# Nanobody variants against a Vibrio MarR family regulator

The target is a MarR family winged helix-turn-helix transcriptional regulator from Vibrio.

Target sequence: MSNLTQVIDRFYHDMAINDLRIMNGSLEQSKLSYHSILYLDIIMAYPGKYTASEIADLLMVARPAVTQKLNALEKLDLIKKVQCCNDKRKHYLYPNLETFPEKSQYNQTDNCVEAKLKEVYSQSELDKFCEILGFVGKLYKKIN

Starting nanobody, numbered sequentially rather than by an antibody scheme: EVQLVESGGGLVQAGGSLRLSCVASGITIANDYLAWYRQPPGNERDWVATIDDDETEYADSVKGRFTVSRDNAKNTLYLQMNSLEPEDTATYYCWDYDKRIWGQGTLVTVSS

Folding the sequences together gives this model.
């Protein structure tokens, strides 16, 4: 009945609206741009894996733009840069877990969505949904 | 119960080898983005290696000495560590990015 492309497009728009509402409604996270949240999410997912230049390569973004964004996050105490023992020129990026209250609204929203899904769907259906959604994410990550 | 359990750590002489295992239970790790991290005493968890499908990446400090692999039939992630150095002493953790869970850690001590 529904076209997969249309469903994905609508989901993306709904997620973008949710992100904007959270960012605009949060007094404690009021200065983070959408791009800043995305950088923070990457660093949280891959603690200690990337330098600034590796983030630039990963996202295909100019290094000065990445550096500017990371410096802003560091000034807000949301990340820290840790010097590599084997190469003093390299600094790896870590989340600062002690200053992580801005994720609470996203976590609350995700918990509510999960609870609603469990009310409507069986565990078997949700397991399959997770499998399919994970695969879609991998496709988007690799195609471009 | 969902968990990742590391094993294979221990005391080894510099220049030696160890093979670490991370066994998943309550979940399947096939096709997940998996990684090894290590935490030297008094330090942050440092990224060591990643495996995504059959593609692998390594931290510069371990390239050529460490090999990450997985056996989907055994639901297990491995780290083969060769030419160990005292600087490799750390607690080693596995990380499943897709499920956002850490293992409990296994201690590796490399004596000079």
């Amino acid at each position: 009945m529904s076209n997969l492309t249309q469903v994905i497009d609508r989901f993306y728009h709904d997620m973008a609206i949710n992100d904007l509402r959270i960012m605009n409604g949060s007094l404690e996270q009021s200065k983070l741009s959408y791009h800043s949240i995305l950088y923070l999410d990457i660093i949280m997912a891959y603690p200690g894996k990337y330098t600034a230049s590796e983030i630039a390569d990963l996202l295909m973004v100019a290094r000065p733009a990445v550096t500017q964004k990371l410096n802003a996050l560091e000034k807000l105490d949301l990340i820290k840069k840790v010097q590599c023992c084997n190469d003093k020129r390299k600094h790896y990026l870590y989340p600062n877990l002690e200053t992580f209250p801005e994720k609470s609204q996203y976590n609350q929203t995700d918990n509510c969505v999960e609870a609603k899904l469990k009310e409507v769907y069986s565990q078997s259906e949700l397991d399959k949904f997770c499998e399919i959604l994970g695969f879609v994410g991998k496709l988007y990550k690799k195609i471009n | 119960e969902v968990q990742l359990v590391e094993s294979g750590g221990g005391l080894v002489q510099a220049g030696g080898s160890l093979r670490l295992s991370c066994v998943a239970s309550g979940i399947t790790i096939a096709n997940d983005y998996l990684a090894w991290y290590r935490q030297p005493p008094g330090n942050e968890r440092d990224w060591v290696a990643t495996i995504d499908d059959d593609e692998t990446e390594y931290a510069d400090s371990v390239k050529g000495r460490f090999t990450v692999s997985r056996d989907n039939a055994k639901n297990t992630l491995y780290l083969q560590m060769n030419s160990l150095e005292p600087e490799d002493t750390a607690t080693y953790y596995c990380w499943d990015y897709d499920k956002r869970i850490w293992g409990q850690g296994t201690l590796v001590t490399v004596s000079s």

All structures and binding effects described here are inferred by computation, not observed in experiments.

## CDR3 and the neighbouring loops

What does E55D+Y97V do to the starting nanobody?

Prediction: The variant is a much better predicted binder and becomes the baseline. In CDR2, Asp55 forms a salt bridge with target Lys142, where Glu55 had no lasting contact. In CDR3, Val97 rests against target Ala45 and Tyr46, as tyrosine did, but with less bulk. Binder Arg100 gains a salt bridge to target Asp41, while binder Tyr33 and Asp60 lose contacts. This pairing cannot apportion the credit.

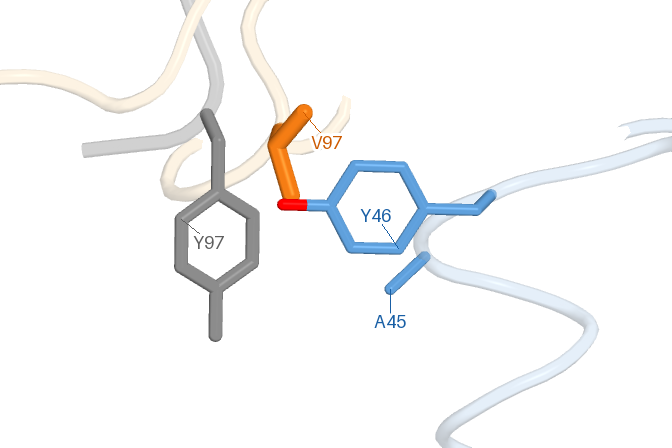
Y97V beside target Ala45 and Tyr46, with the old side chain gray, the new one orange and target residues blue. The close-ups each come from a single predicted structure, whose polar contacts are dashed; a bond that most other predictions lack is treated as absent in the text.

How does N31W in CDR1 fare?

Prediction: Expected affinity is about the same, and the baseline stands. Asn31 only grazes target Lys138, whereas tryptophan lies against target Glu131, a contact that apparently adds little.

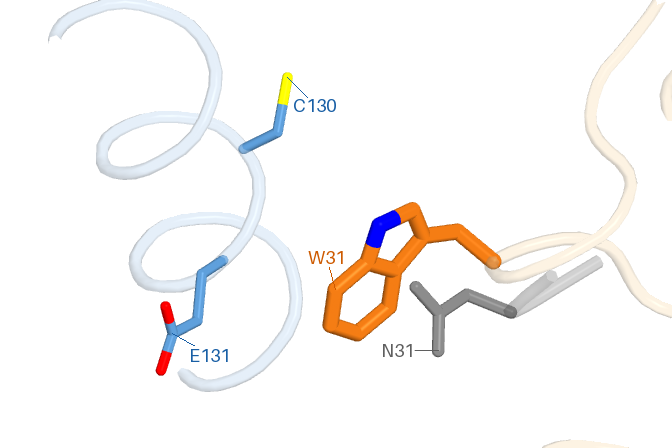
N31W with target Cys130 and Glu131.

What follows from V97Y+R100E in CDR3?

Prediction: This is a far poorer predicted binder and is dropped. No reliable binding pose emerges. In the baseline, both positions touch target Ala45, and Arg100 pairs with target Asp41. Glutamate might repel that aspartate, but the tyrosine could also be responsible.

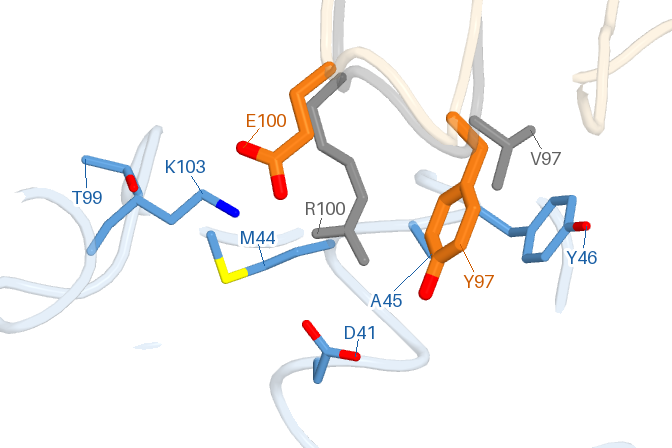
V97Y+R100E laid onto the earlier design's pose, near target Asp41, Ala45 and Tyr46.

What about V97K+R100W at the same positions?

Prediction: The pair is expected to reduce affinity and is not kept. Lys97 still meets target Ala45 and Tyr46, and Trp100 meets Ala45, but the Asp41 salt bridge disappears. Binder Trp95 also loses its hydrogen bond to the Ala45 backbone. These losses may outweigh the contacts that binder Tyr33 regains with target Tyr46 and Lys49.

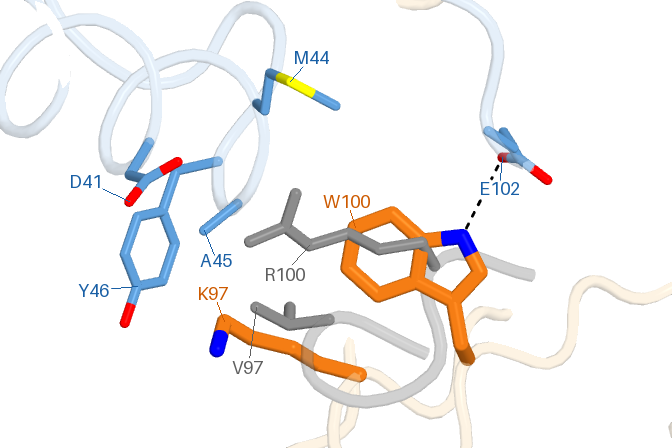
V97K+R100W near target Asp41, Ala45 and Tyr46.

## Around target Tyr46 and the lysine-rich helix

Does D55Y in CDR2 alter binding?

Prediction: It leaves predicted affinity essentially unchanged, so Asp55 stays. Tyrosine gives up the salt bridge to target Lys142 and finds no stable partner, while binder Asp53 stops leaning on target Lys138. The bridge seems dispensable.

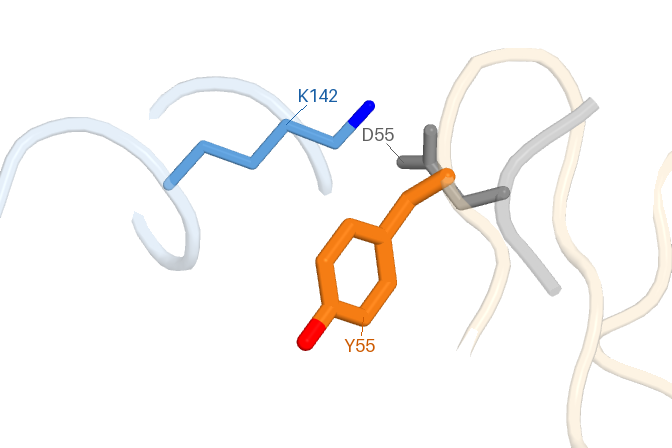
D55Y with target Lys142.

What is the effect of Y33M in CDR1?

Prediction: The variant is a comparable predicted binder and does not replace the baseline. Tyr33 only brushes target Tyr46, Lys138 and Lys141. Methionine settles against Tyr46, but this nonpolar contact alone seems to offer no advantage.

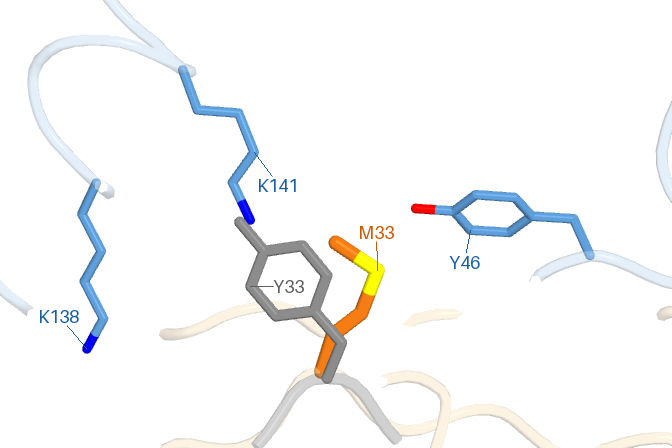
Y33M among target Tyr46, Lys138 and Lys141.

How does V97Y+R100F compare with the baseline?

Prediction: Expected affinity falls sharply, and the pair is discarded. The complex cannot be modelled with confidence, so its contacts are unknown. Phenylalanine cannot replace Arg100's salt bridge to target Asp41, and tyrosine adds bulk where Val97 met target Ala45 and Tyr46. Either could matter.

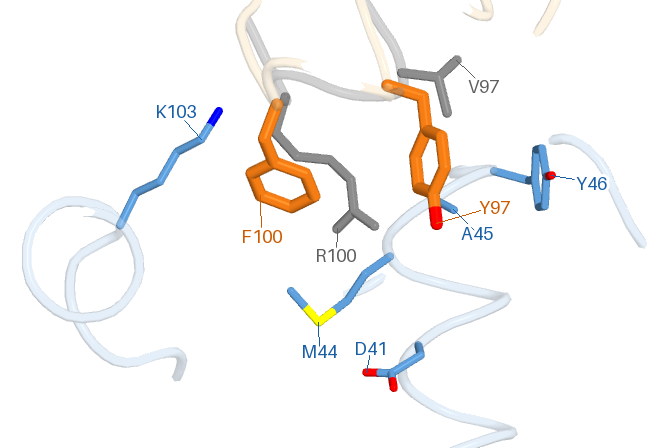
V97Y+R100F near target Asp41, Ala45 and Tyr46.

What happens with D53L+E57R in CDR2?

Prediction: The result is a much poorer predicted binder, and the baseline holds. Leu53 still touches target Lys138 but lacks aspartate's salt bridge to it. Arg57 forfeits glutamate's bridge to target Lys49 and brings positive charge near target Lys142. Removing two acids from a lysine-rich site plausibly hurts, though the mutations' separate effects are unknown.

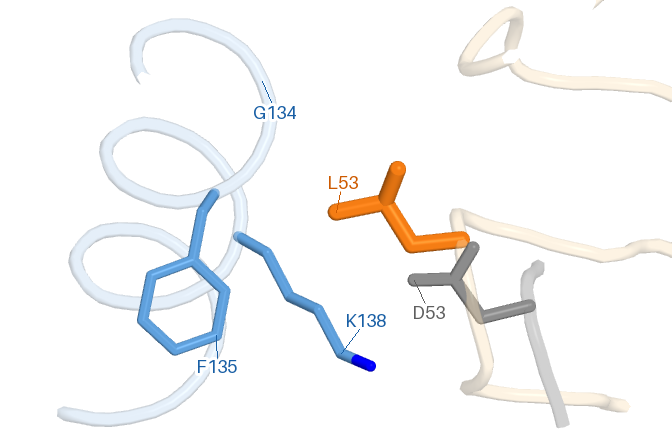
D53L beside target Gly134, Phe135 and Lys138.

What does Y33E do in CDR1?

Prediction: It is expected to enhance affinity and joins the baseline. Where tyrosine made only glancing contacts, Glu33 lies against target Tyr46, hydrogen-bonds to it and forms a salt bridge with target Lys141. Binder Asn31 also gains a backbone hydrogen bond to target Lys138. Since methionine reached Tyr46 without benefit, the polar interactions probably explain the gain.

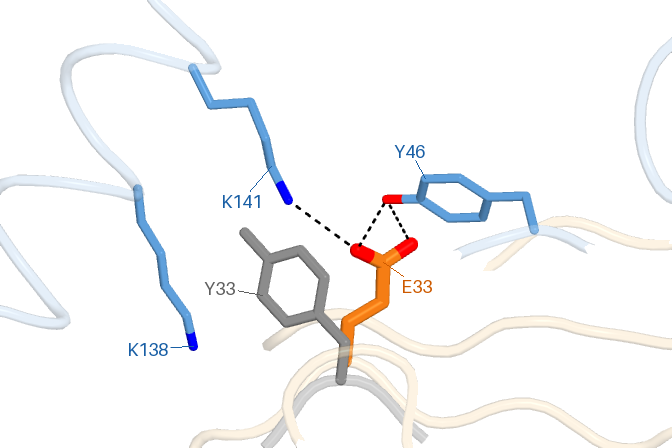
Y33E among target Tyr46, Lys138 and Lys141.

## The CDR loops along the Ala45 to Lys49 stretch and Lys138

Does N31Q change the picture?

Prediction: Expected affinity hardly moves, and Asn31 is retained. The longer glutamine only skims target Lys138 and loses the backbone hydrogen bond to it, suggesting that this bond contributes little.

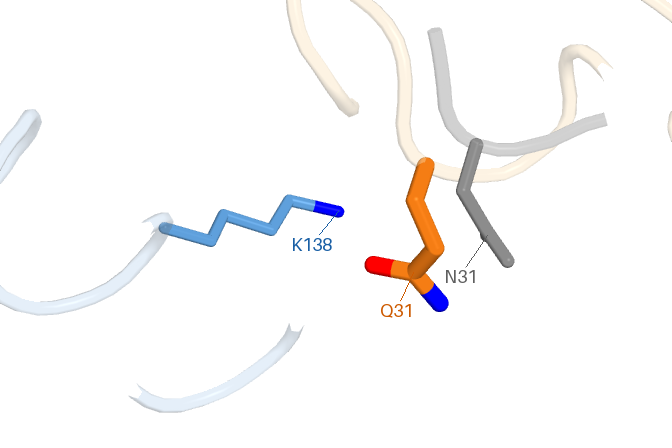
N31Q with target Lys138.

How does V97Y behave on its own?

Prediction: It is expected to reduce affinity greatly, so Val97 remains. Tyrosine still contacts target Ala45 and Tyr46, but binder Trp95 comes away from target Pro47, and binder Asp52 loses its salt bridge to target Lys141. The ring may disturb the surrounding fit. This suggests that valine drove much of the gain from E55D+Y97V, and that tyrosine contributed to the losses with V97Y+R100E and V97Y+R100F.

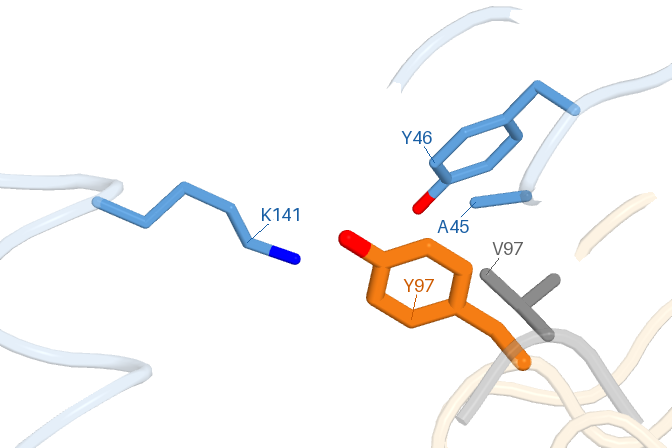
V97Y with target Ala45, Tyr46 and Lys141.

What comes of N31S?

Prediction: The variant and the baseline are similar predicted binders, and the mutation is left out. Serine keeps the hydrogen bond to target Lys138, a backbone interaction that does not require asparagine's side chain.

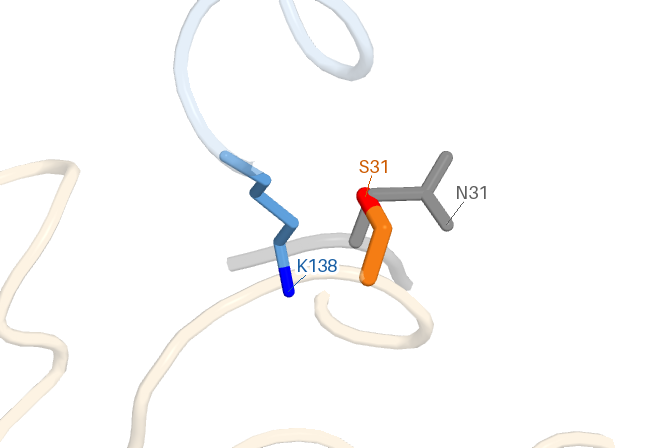
N31S with target Lys138.

How does T50D in CDR2 affect binding?

Prediction: No real change in affinity is expected, and Thr50 stays. Aspartate turns a marginal contact with target Lys49 into a salt bridge. Binder Glu57 already pairs with that lysine, which may make another acid redundant.

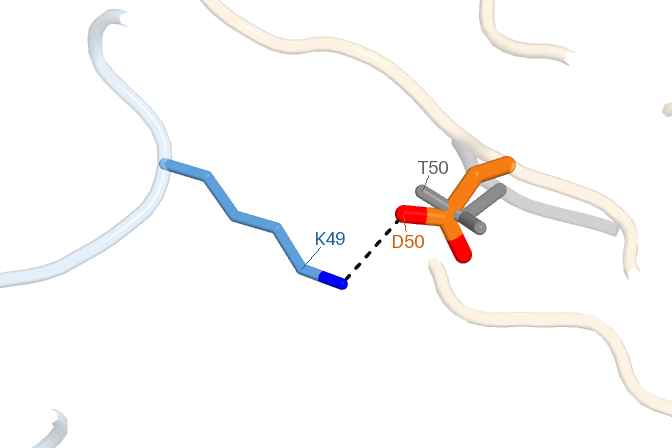
T50D with target Lys49.

And what of T50L+D55N?

Prediction: Predicted affinity is roughly level, so the baseline is unchanged. Leu50 reaches target Tyr46, whereas threonine only grazed target Lys49, and neutral Asn55 loses the bridge to target Lys142. The effects could cancel, but the earlier mutations suggest that both positions are simply tolerant.

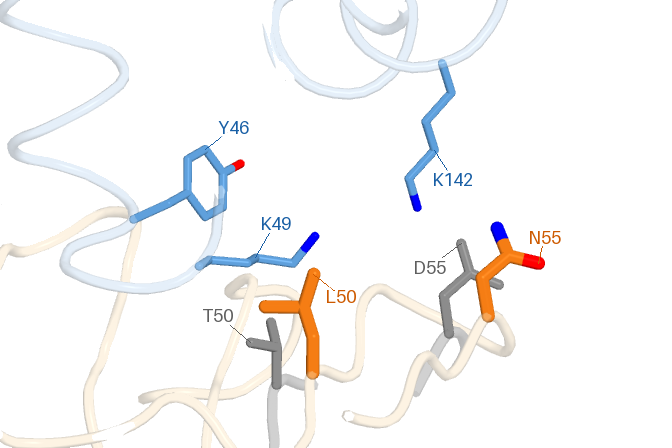
T50L+D55N with target Tyr46, Lys49 and Lys142.

What does V97W do in CDR3?

Prediction: It gives a far poorer predicted binder and is set aside. Tryptophan keeps valine's contacts with target Ala45 and Tyr46 and adds a hydrogen bond to Tyr46. However, binder Trp95 again loses contact with target Pro47. As with tyrosine, a large ring appears to spoil its neighbour's fit.

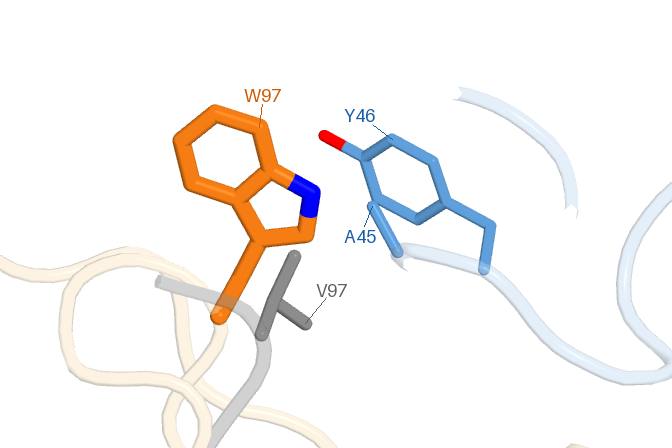
V97W against target Ala45 and Tyr46.

## CDR1 and CDR2 facing the Glu131 to Lys141 helix

How does T28N+D53Y fare?

Prediction: This is a better predicted binder and becomes the baseline. Tyr53 gives up aspartate's salt bridge to target Lys138, but lies along target Gly134, Phe135 and Lys138 and hydrogen-bonds to the backbone of Glu131 and Phe135. Glycine's lack of a side chain probably leaves room for the ring.

Binder Asp54 now bridges to Lys138, and binder Asp52 rests against it. Binder Asn31 trades its Lys138 hydrogen bond for contact with Glu131. Position 28 in CDR1 has no persistent target contact before or after, so Tyr53 is the likelier cause, though it is never tested alone.

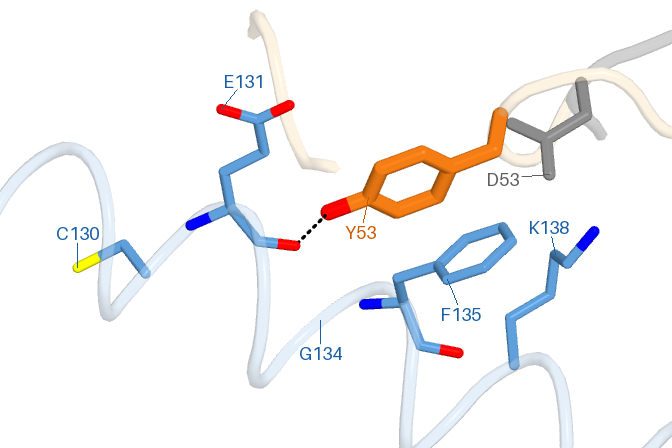
D53Y along target Glu131, Gly134, Phe135 and Lys138.

What is the outcome of N31W+K99N?

Prediction: Expected affinity stays about the same, and neither mutation is adopted. Trp31 touches target Glu131, as Asn31 already does. At position 99 in CDR3, neither lysine nor asparagine holds a contact with the target.

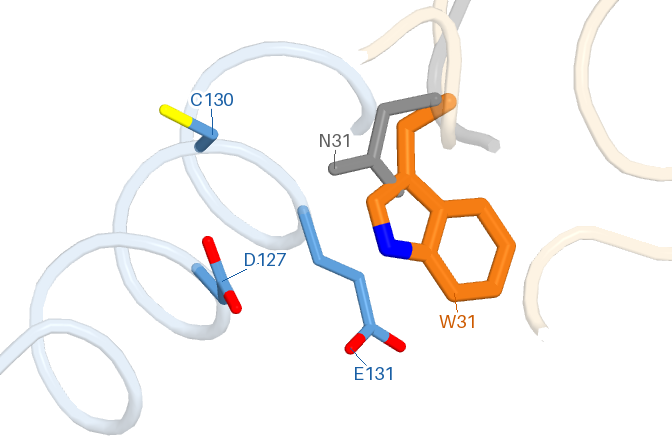
N31W near target Asp127, Cys130 and Glu131.

What does E33M do to this baseline?

Prediction: The mutation is expected to reduce affinity, so Glu33 is kept. Methionine stays against target Tyr46 but loses the hydrogen bond to it and the salt bridge to target Lys141. Binder Asp52 loses its Lys141 bridge too. This supports the inference that position 33 benefits from a carboxylate.

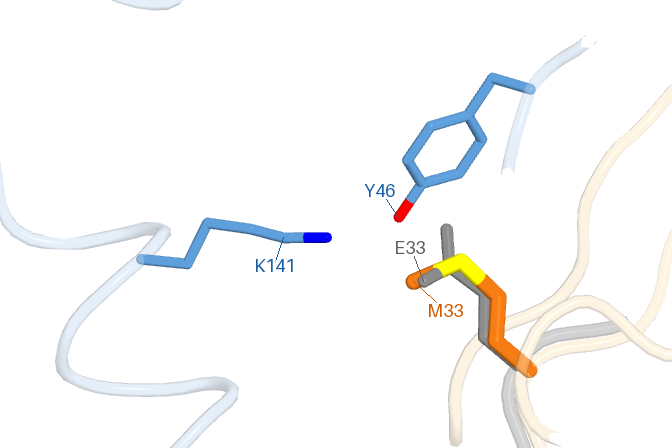
E33M with target Tyr46 and Lys141.

## What the target wants from a binder

The best design carries T28N+Y33E+D53Y+E55D+Y97V. It is a much better predicted binder than the starting nanobody, and its interface is modelled with confidence.

Final sequence: EVQLVESGGGLVQAGGSLRLSCVASGINIANDELAWYRQPPGNERDWVATIDYDDTEYADSVKGRFTVSRDNAKNTLYLQMNSLEPEDTATYYCWDVDKRIWGQGTLVTVSS

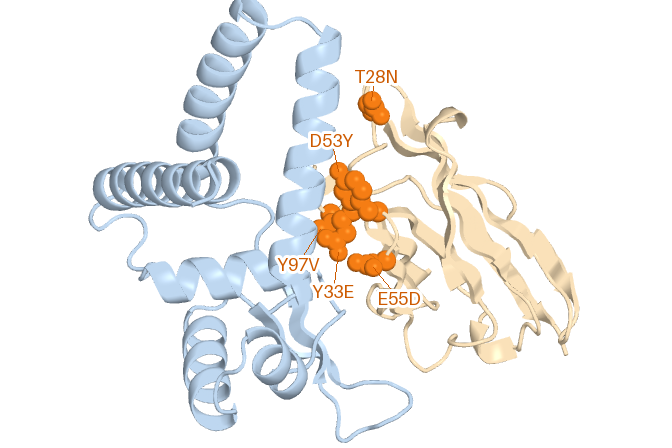
The whole final complex, with the target pale blue, the binder pale orange and side chains that differ from the start as orange spheres.

At target Ala45, Tyr46 and Pro47, the predictions favor compact valine at binder position 97, alongside Trp95. They also favor keeping Arg100 opposite target Asp41, although it is only ever mutated together with position 97.

Along the lysine-rich helix, they favor glutamate at binder position 33, linking target Tyr46 and Lys141, and probably tyrosine at 53, covering target Gly134 and Phe135. Binder Asp52, Asp54 and Asp55 pair with target Lys141 or Lys138, and Glu57 pairs with target Lys49.

The framework supplies further contacts, untested by mutation. Binder Tyr37 and Trp102 meet target Pro47, Trp47 meets target Lys49, and Glu44, Arg45 and Asp46 engage the target strands around Lys80 and Tyr94.

The predictions argue against large aromatics at binder position 97, losing the acid at 33 and, less certainly, placing positive charge at 57. Positions 31, 50 and 55 tolerate the substitutions tried, so a new contact does not by itself mean higher predicted affinity.